User: Which surface of the target does this nanobody cover? The target is a DUF1330 domain-containing protein from Pseudomonadota.

Target sequence: MTAYWIAHVTVLDPAKYKDYTDIAPLAFRKFGAVFLARGGASQSLEGESFERHVVIRFDDMQTALACYHSPEYQAAKSKRDGHCRAQIAIVEGLEG

Starting nanobody: EVQLVESGGGLVQAGGSLRLSCVASGITVSGRLMAWYRQPPGNERDWVATIAIRNTYYADSVKGRFTVSRDNAKNTLYLQMNSLEPEDTATYYCWDFDASIWGQGTLVTVSS

Predicted structure:
């Protein structure tokens, strides 16, 4: 079952956040991830508003979780700690 | 080619106001994640303010005194600085997230 990594981000210090976005794709590539949306134009309709949204497809839930917990991703995440507010969930896709 | 050119710096008395400008070329400022930074003499560059599509965010040290804005018709980002303090003395830079470029900076000196 395909899985989707969905992130909503408020960027506070964007130069420091760029340090994260520069190296995180290395981790995502190792786990076969494909960006479907990455900081494109967006419209907040209801609830808490975020300006940056990311959608990444993985082959399955286990692969997405392995990426998140990997040393490579955790090193990248440390670059964004304190410089953004992020809500990240991994959701199983529909049967396909 | 993307370029950012800051201006509007100068010498001002404590308590005064200045408005800095950052004129962009090679990009349109509309809808872009952009920010102001400052580098005090002999110190590291510090984040000041961020303007995103709908919202603005500020460092605690400037909140309530500084306002970031943009004028899409003039392709310009602004930093309005009020109630200036000597600690605000720095070279101010604008920065664009997607292009990952800095301008040359504009010097602000606040005298007591």
């Amino acid at each position: 079952m395909t899985a989707y990594w969905i992130a909503h981000v408020t960027v506070l210090d964007p130069a420091k956040y760029k340090d994260y976005t520069d190296i995180a794709p290395l981790a995502f590539r190792k786990f076969g991830a494909v960006f479907l949306a990455r900081g494109g134009a967006s419209q907040s309709l209801e609830g808490e508003s975020f300006e940056r949204h990311v959608v990444i497809r993985f082959d399955d839930m286990q692969t997405a979780l392995a990426c998140y917990h990997s040393p490579e991703y955790q090193a990248a995440k440390s670059k964004r700690d304190g410089h953004c507010r992020a809500q990240i969930a991994i959701v199983e896709g529909l049967e396909g | 080619e993307v370029q950012l050119v800051e201006s509007g710096g100068g010498l001002v008395q404590a308590g005064g106001s200045l408005r800095l400008s950052c004129v962009a070329s090679g990009i349109t400022v509309s809808g872009r994640l952009m920010a102001w930074y400052r580098q005090p003499p002999g110190n590291e560059r510090d984040w000041v303010a961020t303007i995103a599509i709908r919202n603005t965010y500020y460092a605690d040290s400037v909140k309530g005194r500084f306002t970031v804005s943009r004028d899409n018709a003039k392709n310009t980002l602004y930093l309005q600085m009020n109630s200036l303090e000597p600690e605000d003395t720095a070279t101010y830079y604008c920065w664009d997230f997607d292009a990952s470029i800095w301008g040359q900076g504009t010097l602000v000196t606040v005298s007591s």

Reply: It covers a stretch running from strand residues T10 and V11, through loop residues L12 and D13, into a helix bearing P14, A15, Y17 and K18, plus E51 on another strand. The binder's CDR1 meets V11 and P14, CDR2 reaches T10, L12 and E51, and CDR3 lies against the helix, with framework residues alongside. Numbering is sequential along each chain, not an antibody scheme. All structures and binding effects here are computed, with no binder made or tested.

User: What does F97->W do in the first round?

Reply: It is predicted to weaken binding. The binder's F97, in CDR3, rests against target P14, Y17 and K18, whereas the tryptophan variant has no reliable pose. The double ring may be too bulky for that site.

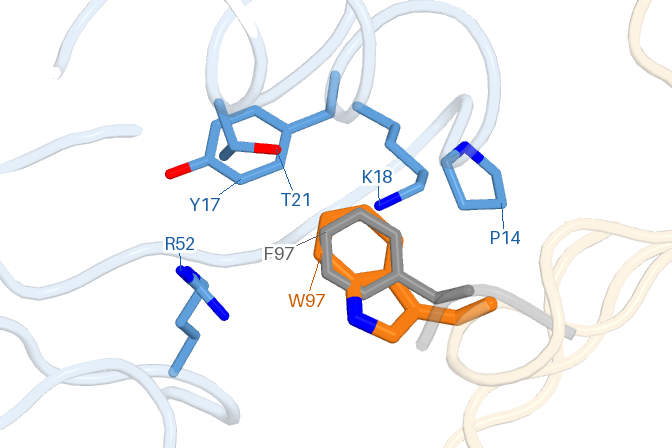
F97->W near target P14, Y17 and K18, with the old side chain gray, the new one orange and target residues blue. The close-ups each come from a single predicted structure, whose polar contacts are dashed; the text follows the consensus of the predictions, so the two can differ.

User: And F97->Y?

Reply: Predicted binding is essentially unchanged. Tyrosine keeps the ring contacts and adds a hydrogen bond to target T21, which may only repay the cost of taking its hydroxyl out of water. F97 stays.

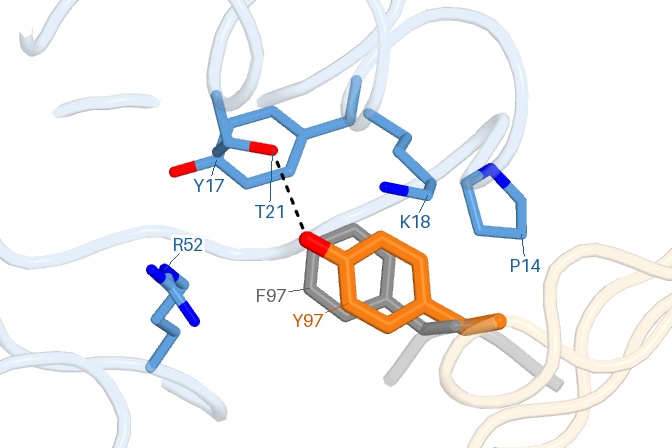
F97->Y beside target P14, Y17, K18 and T21.

User: What about L33->V + T50->D?

Reply: That is a large predicted loss, with no trustworthy pose. Binder L33, in CDR1, touches target V11 and P14, while T50, in CDR2, hydrogen-bonds to the backbone of target L12. Shortening the leucine or burying a charge could each be responsible.

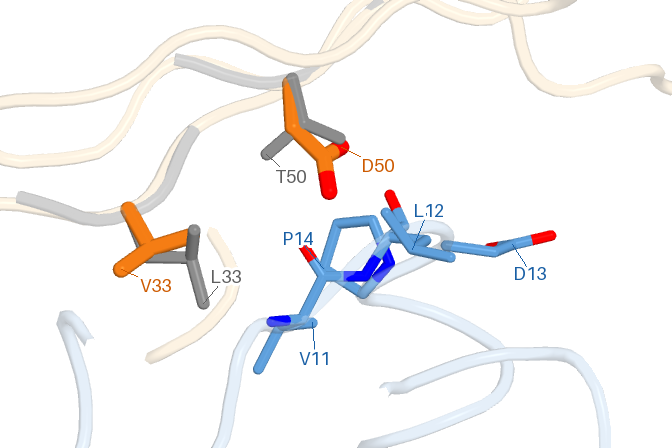
L33->V + T50->D overlaid on the earlier pose, near target V11, L12, D13 and P14.

User: How does L33->A fare?

Reply: It is predicted to bind worse. Its placement is uncertain, but a methyl group probably cannot fill the nonpolar space that leucine occupies against target V11 and P14.

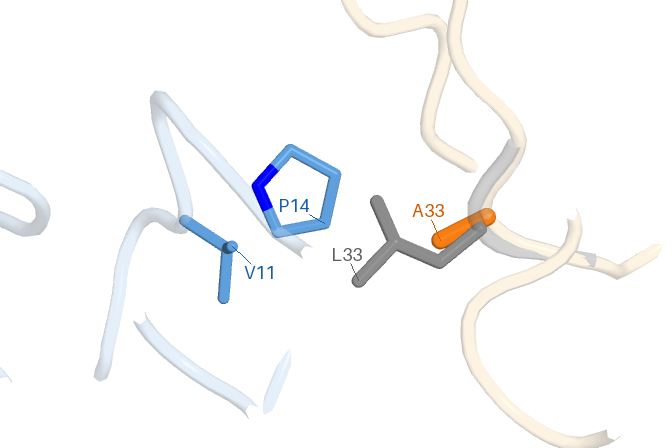
L33->A overlaid on the earlier pose, beside target V11 and P14.

User: What happens with S100->M?

Reply: Predicted binding is greatly reduced. Binder S100, in CDR3, only grazes target K18, and the variant yields no dependable pose. So light a contact does not explain the size of the loss.

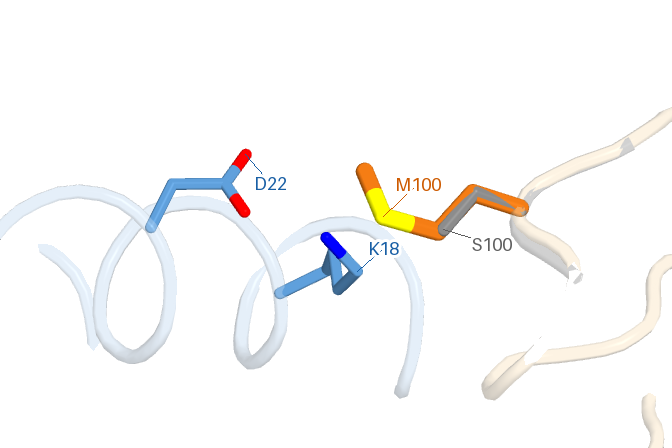
S100->M overlaid on the earlier pose, near target K18 and D22.

User: And F97->K?

Reply: This mutation is predicted to weaken binding and leaves the pose unresolved. It replaces the ring against target P14, Y17 and K18 with a flexible, positive chain, which K18 may repel.

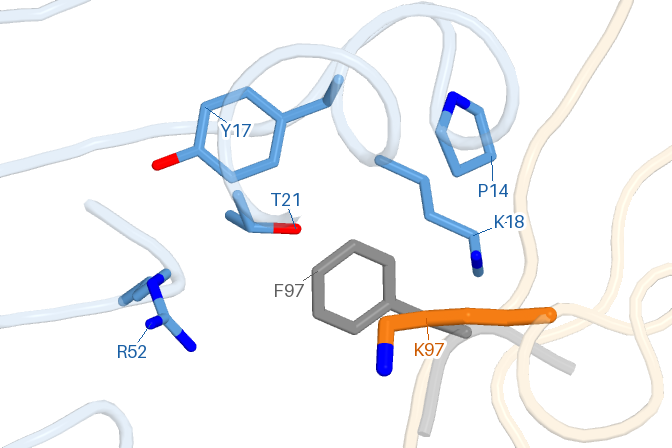
F97->K near target P14, Y17, K18 and R52.

User: What does R54->A do?

Reply: It is predicted to bind better and becomes the working design. Binder R54, in CDR2, only brushes target Q43, S44 and E51, and alanine just skims E51. The contacts offer no clear explanation, though a long, charged chain that grips nothing may cost more than it contributes.

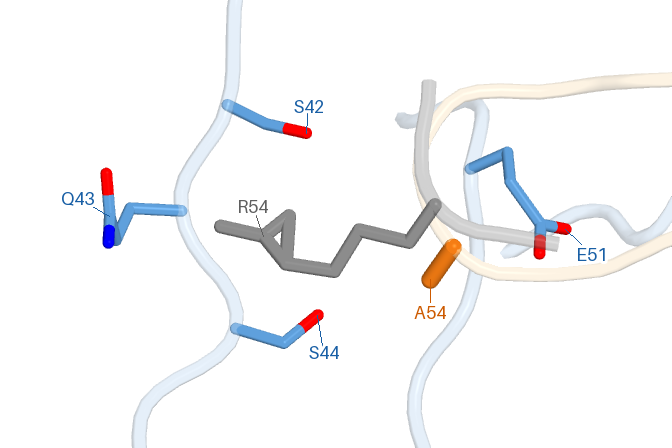
R54->A near target S42, Q43, S44 and E51.

User: What about A52->Q?

Reply: It brings a large predicted gain and is carried forward. Binder A52, in CDR2, simply rests on target E51; glutamine keeps that contact and hydrogen-bonds to the E51 backbone. Elsewhere in the binder, I53 now leans on E51, N55 moves its side-chain hydrogen bond from E51 to target S49, and F97 reaches target T21. The longer polar side chain seems to help the whole loop settle.

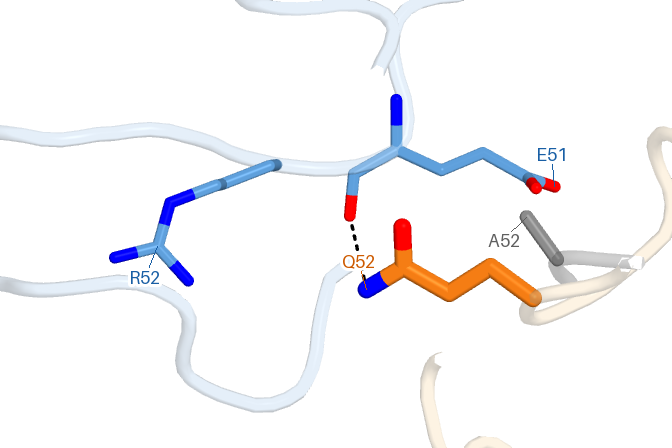
A52->Q beside target E51 and R52.

User: How does L33->K compare with that working design?

Reply: It is predicted to bind far worse, and no convincing pose emerges. Lysine would put a charge where leucine meets target V11 and P14, whose nonpolar side chains cannot compensate for lost water.

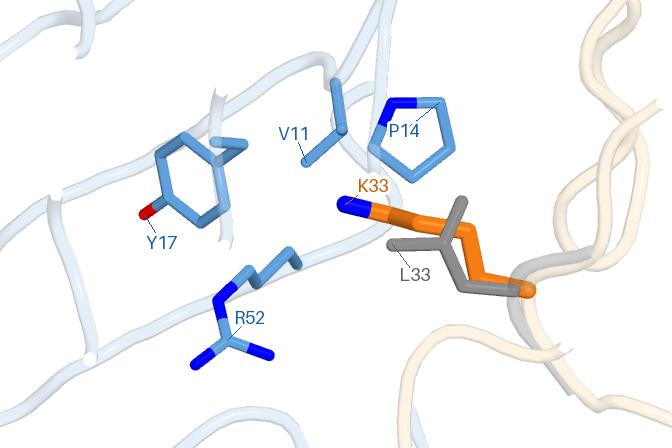
L33->K overlaid on the earlier pose, near target V11, P14, Y17 and R52.

User: And T50->W + W95->V?

Reply: Predicted binding is sharply reduced, with no reliable pose. In the working design, T50 bonds to the target's L12 backbone and touches P14, while W95, in CDR3, covers P14 and A15. Crowding at one site and a gap at the other are both plausible.

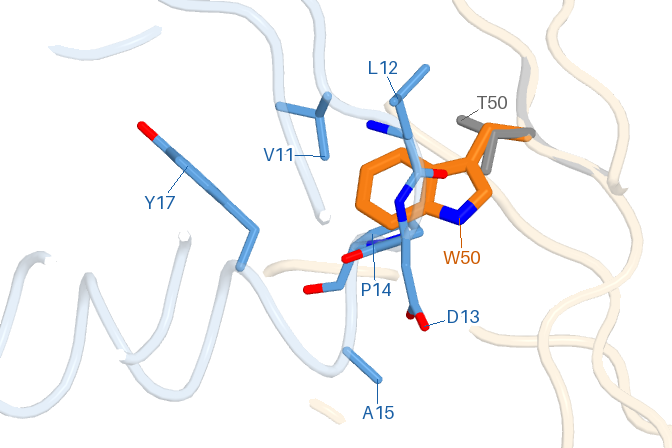
T50->W overlaid on the earlier pose, near target L12, D13 and P14.

User: What comes of L33->F + I53->L?

Reply: The result is a large predicted loss. Phenylalanine still meets target V11 and P14, but binder T50 loses P14. In CDR2, L53 gives up isoleucine's packing and backbone hydrogen bond with target E51 and hardly reaches S42. Binder Q52 and A54 also lose bonds to E51, while N55 and Y57 gain them. This round cannot separate the two mutations.

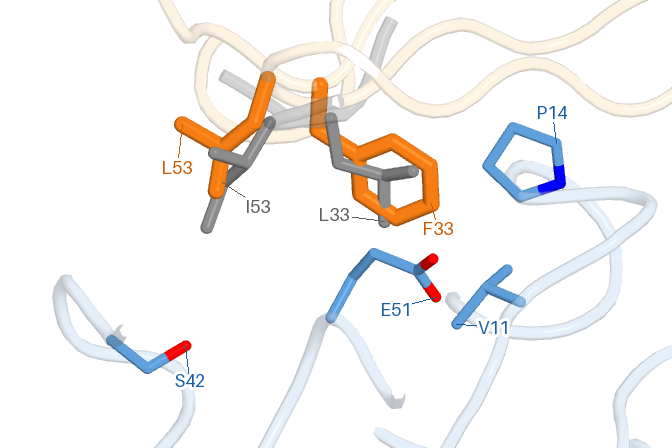
L33->F + I53->L near target V11, P14, S42 and E51.

User: What about T50->M + N55->R?

Reply: The pair is predicted to weaken binding greatly, and its pose is uncertain. Methionine lacks threonine's hydroxyl for the target's L12 backbone, and arginine is much longer than N55, which bonds to target S49 and E51 from CDR2. Either could disturb the fit.

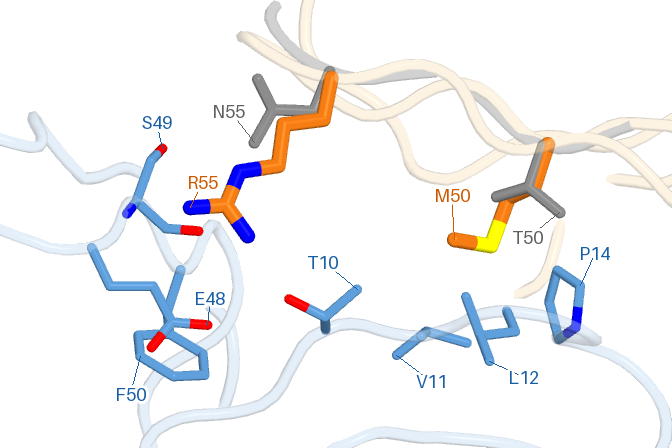
T50->M + N55->R overlaid on the earlier pose, near target L12, P14 and S49.

User: And T50->E?

Reply: It is predicted to bind much worse, without a credible pose. Glutamate cannot donate a hydrogen bond to the target's L12 backbone as threonine can, and it brings negative charge near P14 and D13. A small, neutral donor seems to suit this spot.

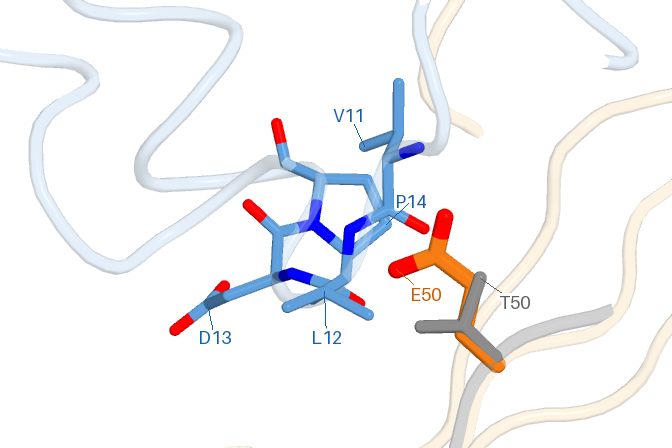
T50->E overlaid on the earlier pose, near target V11, L12, D13 and P14.

User: What does N55->K + F97->S do?

Reply: Predicted binding is greatly reduced. Lysine touches target E51 but loses asparagine's hydrogen bonds to S49 and E51, and serine makes no lasting contact where the ring covered the helix. Binder Y57 gains a hold on E51, but Q52 and I53 lose their bonds to it and T50 leaves P14. Both mutations may contribute.

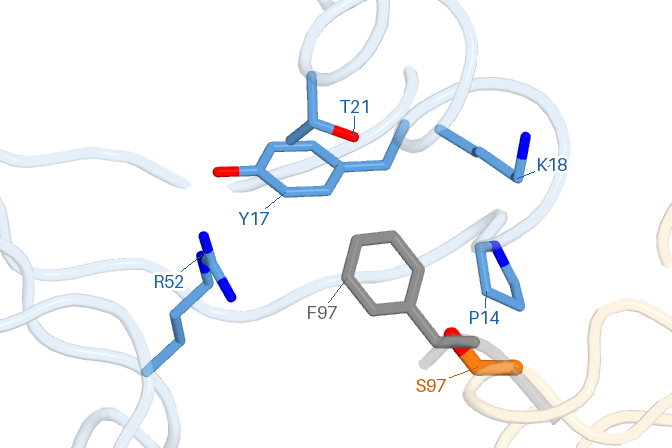
F97->S near target P14, Y17, K18 and T21.

User: How about I53->Q + F97->Y?

Reply: Together they are predicted to strengthen binding, and both enter the working design. Q53 still lies against target E51 and trades isoleucine's backbone bond there for a hydrogen bond to S42. Y97 keeps the ring contacts and bonds to T21. Binder N55 and Y57 now hydrogen-bond to E51, while the Q52 and A54 bonds to E51 and the N55 bond to S49 disappear. Tyrosine alone was neutral earlier, which points toward Q53, but the background differed, so the credit remains uncertain.

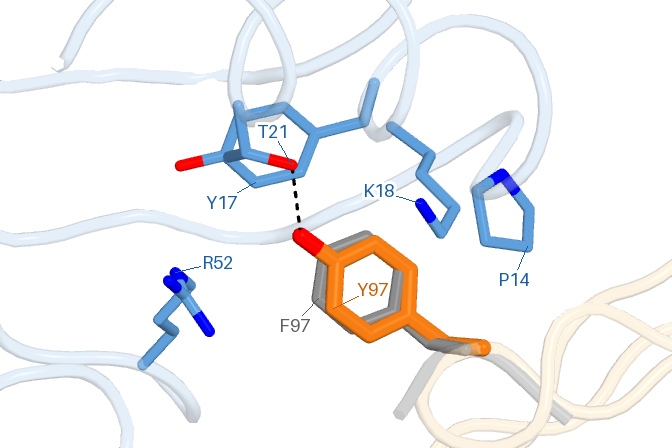
F97->Y beside target P14, Y17, K18 and T21.

User: What happens with L33->P + N55->Q?

Reply: They give a large predicted loss. Proline has no stable contact where leucine met target V11 and P14, and it may distort the binder's backbone. Glutamine touches target E51 but lacks asparagine's hydrogen bond. Their shares of the loss are unknown.

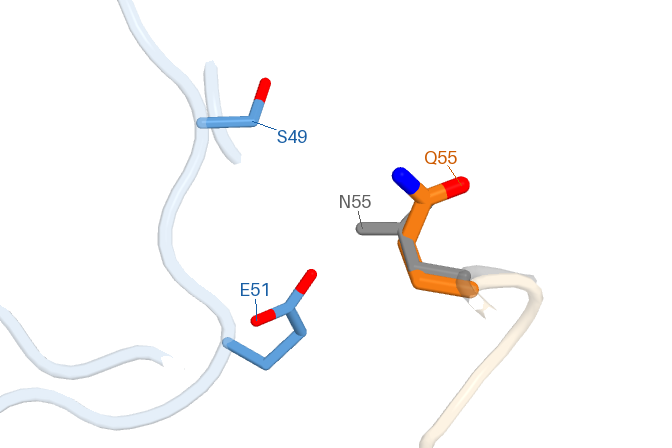
N55->Q near target S49 and E51.

User: And Y57->L + S100->Y?

Reply: This variant is predicted to bind worse. Binder Y57, in CDR2, spans target T10, L12 and E51 and hydrogen-bonds to E51; leucine retains only L12. Y100 touches target K18 but loses the hydrogen bond that serine makes in the working design. Either loss could matter.

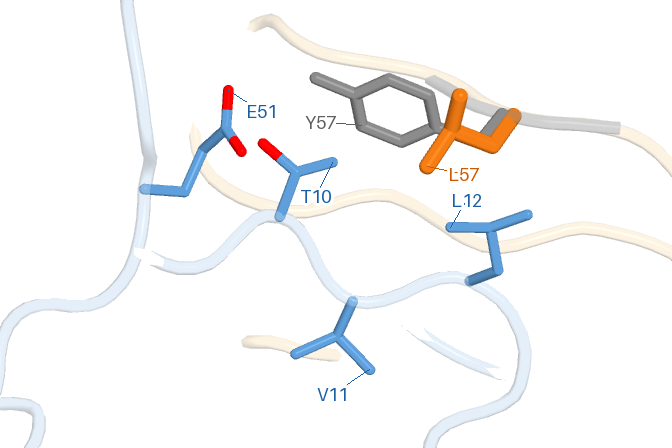
Y57->L near target T10, V11, L12 and E51.

User: What about Y97->D?

Reply: Predicted binding is reduced. Aspartate touches only target P14, giving up Y17, K18 and the bond to T21, and binder T50 loses P14. A negative charge near K18 apparently cannot replace the ring's broad contact.

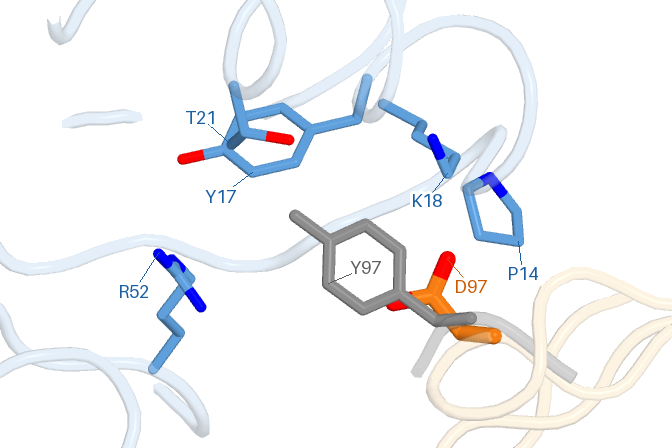
Y97->D near target P14, Y17, K18 and T21.

User: And L33->F on its own?

Reply: It is predicted to weaken binding greatly. The ring still meets target V11 and P14, but binder T50 no longer touches P14 and Q53 comes off E51. The extra bulk probably pushes neighbouring residues out of place, and it could account for the earlier loss with I53->L.

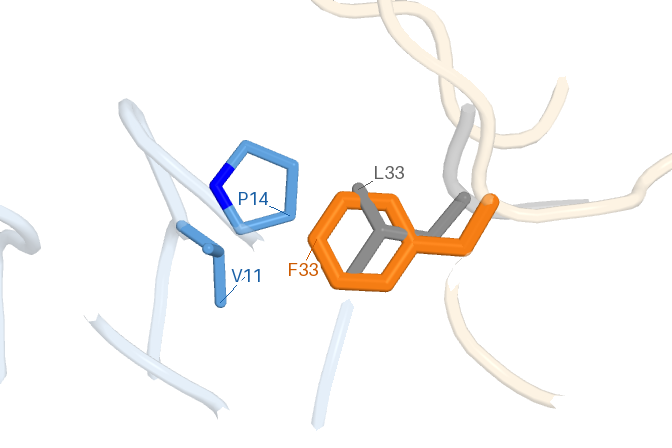
L33->F beside target V11 and P14.

User: Which design is best overall?

Reply: The one carrying A52->Q + I53->Q + R54->A + F97->Y. It is predicted to bind far better than the start, with a confidently modelled interface.

Final sequence: EVQLVESGGGLVQAGGSLRLSCVASGITVSGRLMAWYRQPPGNERDWVATIQQANTYYADSVKGRFTVSRDNAKNTLYLQMNSLEPEDTATYYCWDYDASIWGQGTLVTVSS

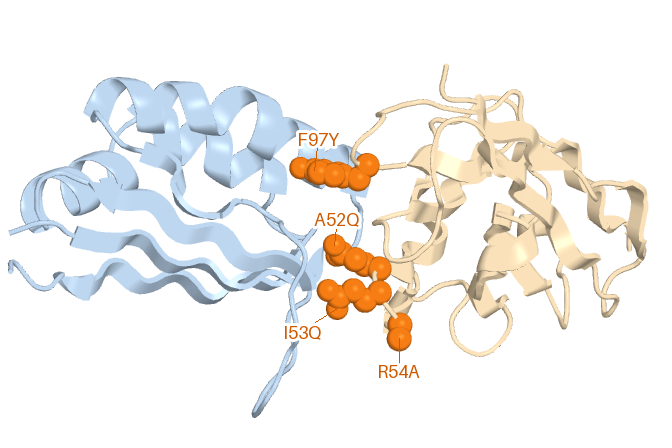
The whole final complex, with the target pale blue, the binder pale orange and side chains that differ from the start as orange spheres.

User: So what does this target want from a binder?

Reply: The predictions favor a close, uncharged fit around target V11, L12 and P14, with leucine at binder position 33 and threonine at 50. At 97 they favor phenylalanine or tyrosine against the target's helix. Binder A35, Y37, W47, W95 and W102 also line the stretch from L12 to K18, though none was varied alone.

Around target E51 and S42, the favored CDR2 has neutral, hydrogen-bonding side chains: Q52, Q53, N55 and Y57, with a small alanine at 54. The evidence is clearest for 52 and 54, since the others changed only in pairs.

The predictions argue against shrinking, enlarging or charging position 33, placing glutamate at 50, using tryptophan or a charged residue at 97, and replacing the lightly contacting S100 with methionine.